Designing a minibinder for a Kitasatospora YciI family protein

The starting design is a 94-residue helical minibinder, modelled against a YciI family protein from Kitasatospora. Every structure and binding outcome here is computed, not measured.

Target: MFILTLTYLADLADLAEIDAVLPAHRDYLERHYRTGRFLLSGRRVPRTGGVILALGDDPEEIRAITATDPFVVAGLARYDIVQATPTAVSATLADALGAAGVHDVASMPVDSAAADGVPAGN

Starting design: MSDSDFDSDSSLDPEIKRIRRLLEARMAELTEAAGGDKKKARKLSRIFFRHKDLLLKYKSGTATPEDLAAVREVQEEVSDEEFEIFMKYVDLFR

Two binder helices make most of the contact. On helix 2, Ile16, Arg20 and Leu23 lie along the target stretch from Glu60 to Val73, with the binder's Leu12 joining in from the preceding loop. On helix 3, Phe49 rests on a nonpolar patch, while Arg46 and Arg50 both pair with the target's Glu17. Each candidate is made from the working design, the best so far, and compared with it. Changes always refer to binder residues.

1. Binder Ser11, in a loop, grazes target Arg37 and Glu61, while Leu23 packs against target Thr68 and Val73. Does predicted binding get worse or better with S11E and L23F? Worse, most likely. The candidate finds no reliable placement. A rigid ring may fit poorly where leucine sat, or the new glutamate may repel Glu61.

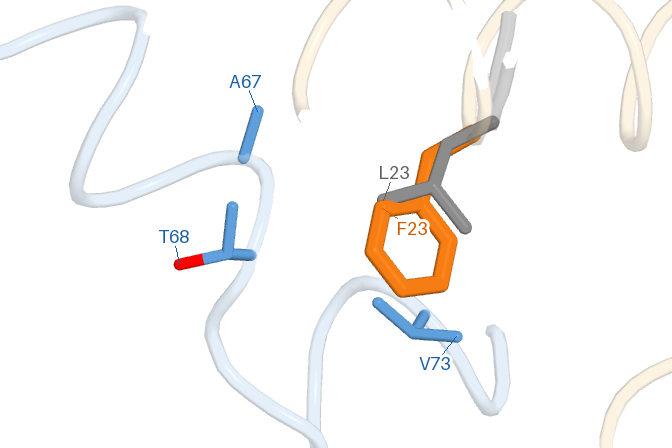
L23F beside target Ala67, Thr68 and Val73, with the old side chain gray, the new one orange and target residues blue. Only one of the repeated predictions is pictured each time, with dashes for its possible hydrogen bonds; the text goes by what most predictions agree on, which may be fewer bonds.

2. Binder Arg20 forms a salt bridge with target Glu60 and leans on Arg63, Ala64 and Ala67. Arg42, on helix 3, brushes target Leu9, Ala74 and Gly75. Should we expect R20L with R42K to boost binding? No, expect a decline. No dependable complex emerges. Leucine cannot pair with Glu60, which may matter in this arrangement, but the lysine's part is unknown.

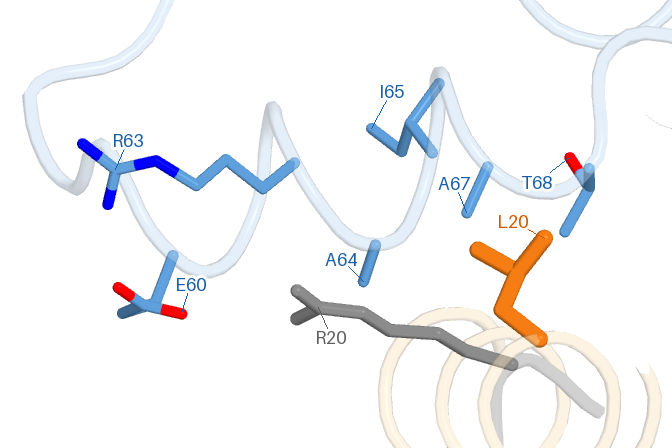
R20L near target Glu60, Arg63, Ala64 and Ala67.

3. Beside the lightly engaged Arg42, binder Arg46 pairs with target Glu17, packs against Leu76 and shares a backbone hydrogen bond with Ala74. Do R42N and R46K strengthen or weaken the modelled complex? They weaken it, and its arrangement becomes uncertain. Lysine keeps the charge but lacks arginine's flat, branched tip, so charge alone may be insufficient at 46, although R42N could also contribute.

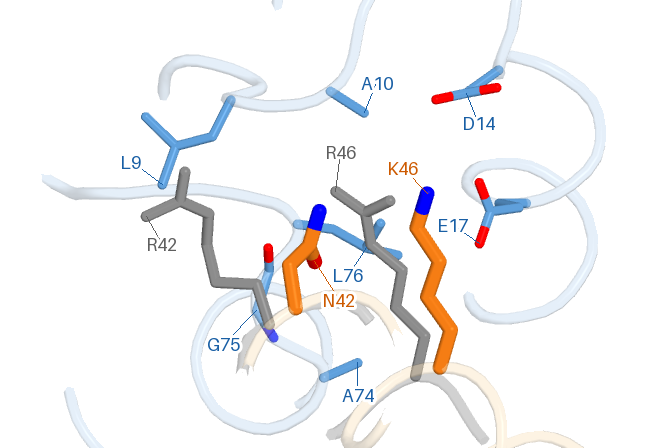
R46K and R42N near target Leu9, Glu17, Ala74 and Leu76.

4. Does R46N alone, replacing that same partner of target Glu17, Ala74 and Leu76, compromise predicted recognition? Yes, it does. The binder has no convincing position on the target. Short, neutral asparagine cannot form the salt bridge and probably falls short of Leu76. This single change shows that the arginine itself matters.

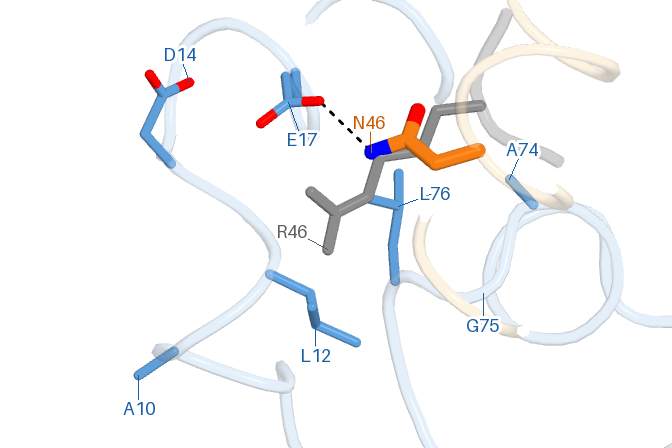
R46N near target Glu17, Ala74 and Leu76.

5. Binder Ile16 packs against target Ala64 and Ile65, and Ser45, on helix 3, skims target residues Val73 to Gly75. With I16T and S45R, is modelled binding tightened or loosened? Loosened, by the look of it, with no trustworthy pose. Threonine brings a hydroxyl to a nonpolar contact, and arginine may crowd the target; either could be responsible.

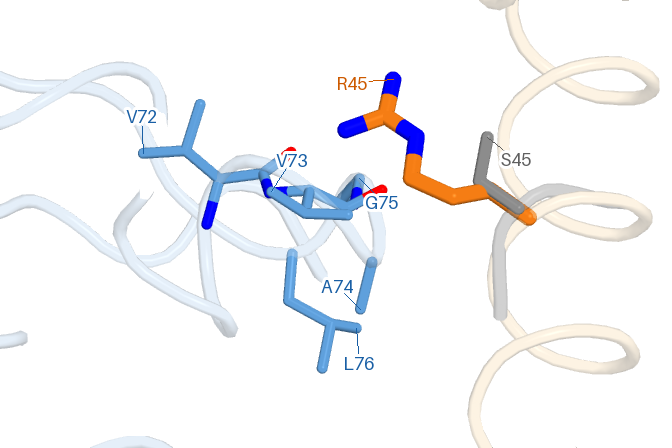
S45R beside target Val73, Ala74 and Gly75.

6. Binder Arg50 forms the second salt bridge to target Glu17. Does predicted binding get worse or better with R50A? Much better, most likely, and this becomes the working design. The alanine packs against target Ala20, and the binder shifts. Its Ile19 reaches Thr68, Leu12 trades Ile65 for Ala64, and Arg46 gains a hydrogen bond to the backbone of Ala74. Arg20 lets go of Glu60 and Arg63. A small side chain plausibly lets helix 3 settle more snugly, while Arg46 still satisfies Glu17.

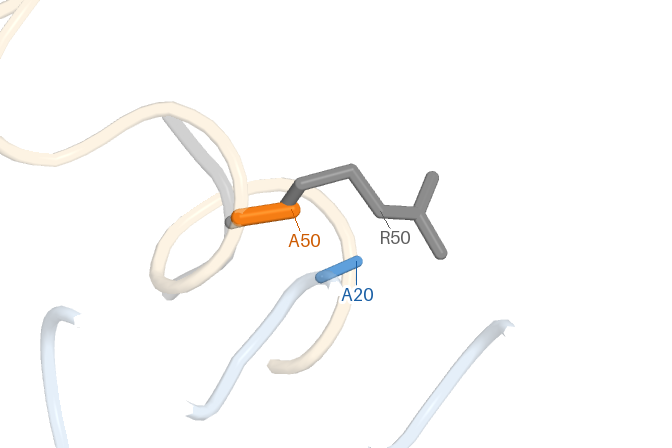
R50A beside target Ala20.

7. Binder Phe49 packs against target Val21, Ala24, Pro70 and Val73. Should we expect F49I to boost binding? No, expect a steep decline. The binder loses its well-defined seat. Isoleucine is hydrophobic too, but its smaller, branched shape probably cannot span a patch that joins two separate stretches of the target chain.

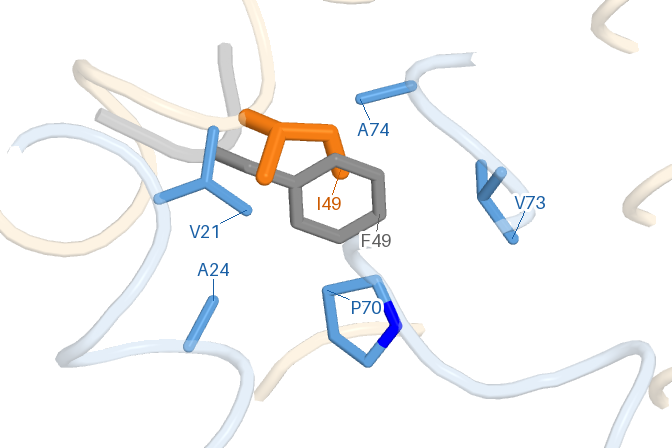
F49I among target Val21, Ala24, Pro70 and Val73.

8. Binder Leu12 now rests on target Glu61 and Ala64. Arg46 holds Glu17, packs on Ala74 and Leu76, and hydrogen-bonds to the backbone of Ala74 and Gly75. Do L12P and R46E strengthen or weaken the predicted complex? They weaken it greatly, leaving no credible arrangement. Glutamate facing Glu17 would turn attraction into repulsion, consistent with the other replacements at 46. Proline may also distort the loop.

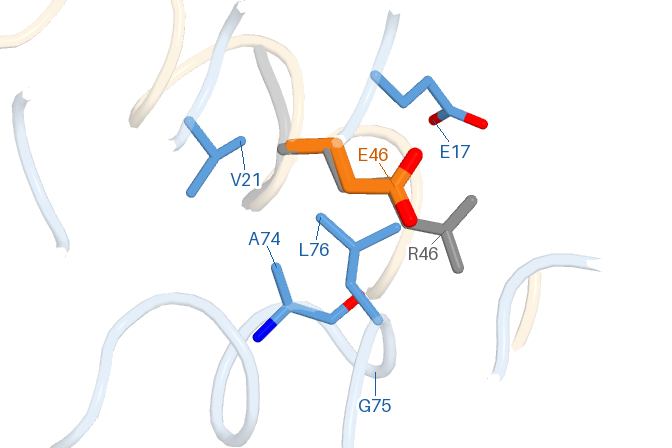
R46E near target Glu17, Ala74, Gly75 and Leu76.

9. Binder Ile16 still lies against target Ala64 and Ile65. Does I16V compromise predicted recognition? Yes, severely. The candidate cannot be placed with confidence. Valine is only one carbon smaller, so this contact seems to need isoleucine's full reach. Threonine, tried earlier, is similarly short.

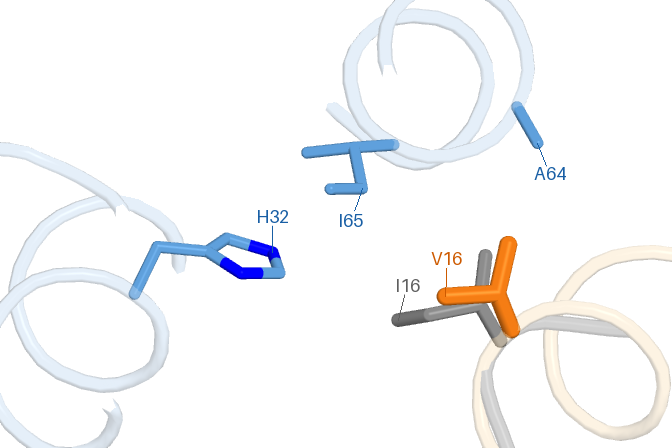
I16V near target His32, Ala64 and Ile65.

10. Binder Leu92, on helix 5, only just reaches target Arg31. With L92I, is modelled binding tightened or loosened? Loosened, it appears. Isoleucine makes no lasting target contact, and the binder shifts, giving up the contacts that Leu12, Ile19 and Arg46 gained with R50A. Leu12 returns to target Ile65, and Arg20 rejoins Glu60 but sits near the like-charged Arg63. The effect may be indirect, through packing within the binder.

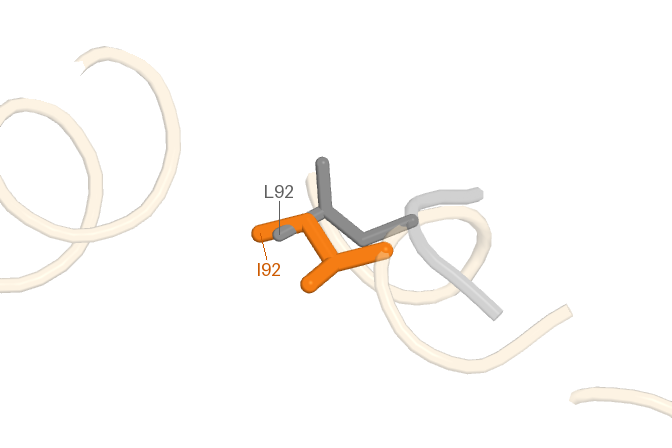
L92I, with no target residue close enough to be drawn.

11. Binder Leu12 packs on target Glu61 and Ala64, and Ser45 lightly touches Val73 and Ala74. Does predicted binding get worse or better with L12D and S45D? Much worse, most likely, and no reliable pose remains. One aspartate would face acidic Glu61 and the other a nonpolar surface. Both look unfavorable, but their effects cannot be separated.

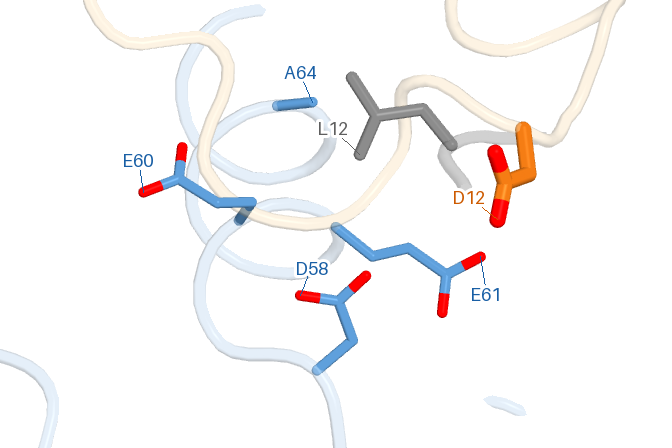
L12D near target Asp58, Glu60, Glu61 and Ala64.

12. Binder Met1 has no regular contact with the target, and Phe93, on helix 5, grazes target Arg31. Should we expect M1S with F93L to boost binding? Yes, a boost is likely, and both changes join the working design. Ser1 stays free, and Leu93 brushes target Asp27. The binder's Lys52 gains packing on Pro23, and its Asp53 no longer sits close to the like-charged Asp27. These adjustments may help, though neither change can be credited alone.

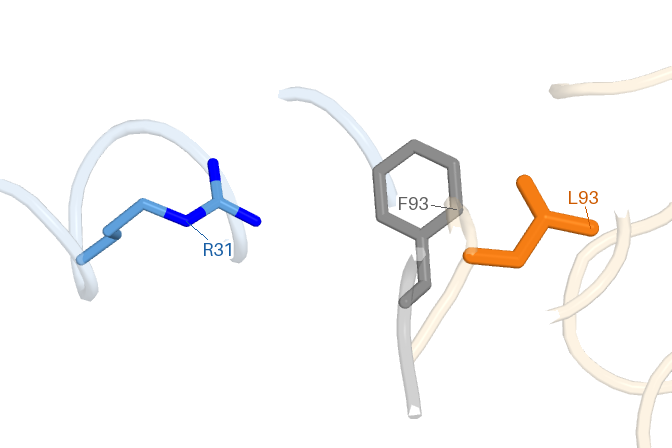
F93L near target Arg31.

13. Binder Lys52, on helix 3, packs on target Pro23 and Ala24 and pairs with Asp27. Arg72, on helix 4, lies outside the interface. Do K52S and R72E strengthen or weaken the modelled complex? They weaken it. Neither new residue holds on to the target. The lost lysine contacts might be responsible, but so might the charge reversal at 72, which makes the binder more negative against an acidic partner.

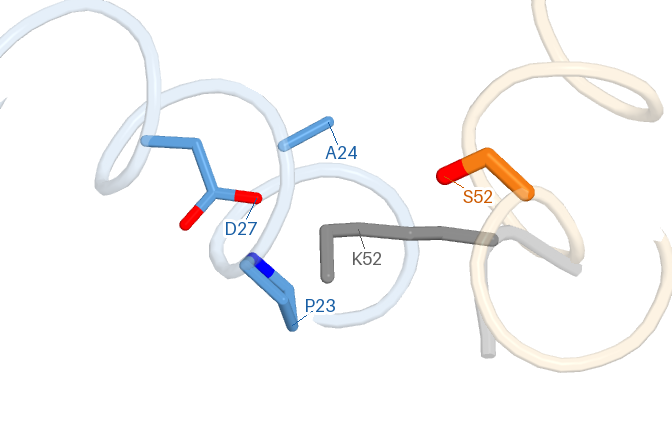
K52S near target Pro23, Ala24 and Asp27.

14. Binder Arg26, on helix 2, now barely reaches target Val73, and Glu76, on helix 4, makes no steady contact. Do R26F and E76G compromise predicted recognition? No, recognition improves, and both are carried forward. Neither new residue engages the target consistently. Binder Arg42 gains packing on Ala74 as Ser45 loses it, Lys52 stops packing on Pro23 and Ala24, and Asp53 approaches Asp27 again. These contacts do not explain the gain.

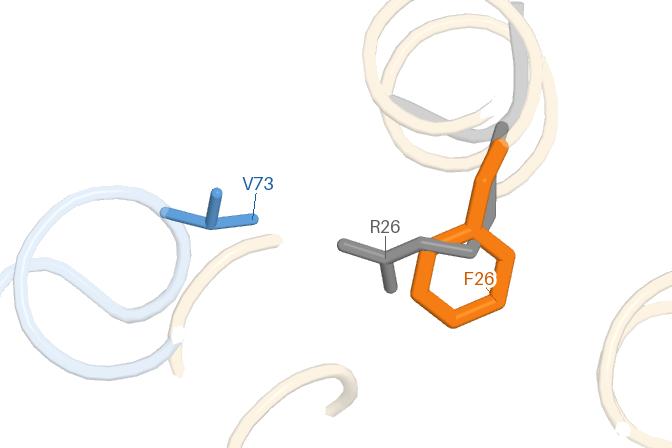
R26F near target Val73.

15. Binder Lys52 retains only its salt bridge to target Asp27. With K52S alone, is modelled binding tightened or loosened? Seemingly neither, so the working design stays. Serine makes no steady contact, but the binder's Arg94 takes up a salt bridge with Asp27, perhaps compensating. The earlier decline may therefore reflect R72E, or the packing that Lys52 then had.

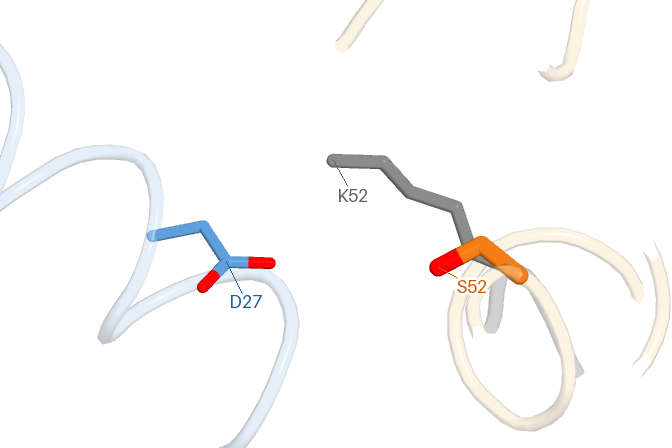
K52S near target Asp27.

16. Binder Glu24, on helix 2, has no steady target partner, while Lys52 pairs with target Asp27. Does predicted binding get worse or better with E24Q and K52S? Most likely neither, and the changes are not kept. Neither Gln24 nor Ser52 engages the target. No replacement salt bridge appears this time, which suggests that the pairing with Asp27 is dispensable here.

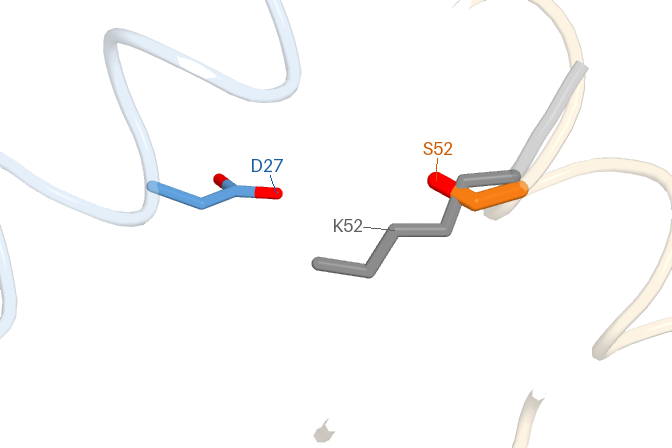
K52S beside target Asp27.

The best design is candidate 14, carrying M1S, R26F, R50A, E76G and F93L. It has a confidently modelled interface and is predicted to bind far better than the start.

Final design: SSDSDFDSDSSLDPEIKRIRRLLEAFMAELTEAAGGDKKKARKLSRIFFAHKDLLLKYKSGTATPEDLAAVREVQGEVSDEEFEIFMKYVDLLR

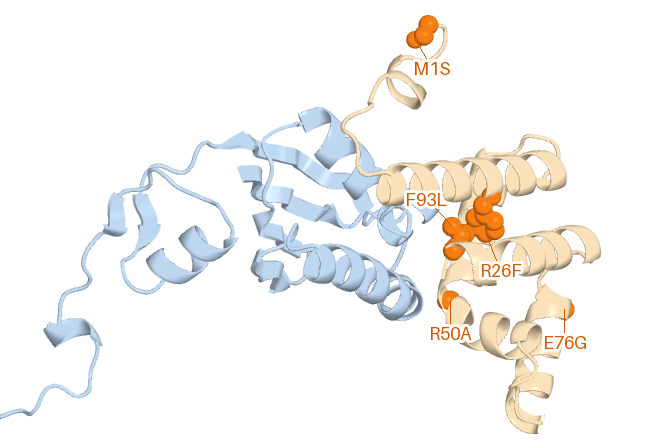
The final complex, with the target pale blue, the binder pale orange and side chains that differ from the start as orange spheres.

The predictions favor a binder that fits this target's nonpolar surface closely. On helix 3, that means an aromatic ring at 49 across target Val21, Ala24, Pro70 and Val73, a small alanine at 50 against Ala20, and an arginine at 46 that pairs with Glu17 and hydrogen-bonds to the backbone of Ala74. On helix 2, they favor isoleucine at 16 against target Ala64 and Ile65. The binder's Leu12, Ile19, Leu23 and Met27 extend the nonpolar contact, though none was changed alone.

The predictions argue against shrinking binder residues 16 or 49, replacing Arg46, or swapping Leu92 for isoleucine. Less directly, they disfavor acidic residues near target Glu17 and Glu61. Extra salt bridges are no guarantee of better predicted binding: the one from Lys52 appears optional, and the one from Arg50 was given up in the largest gain.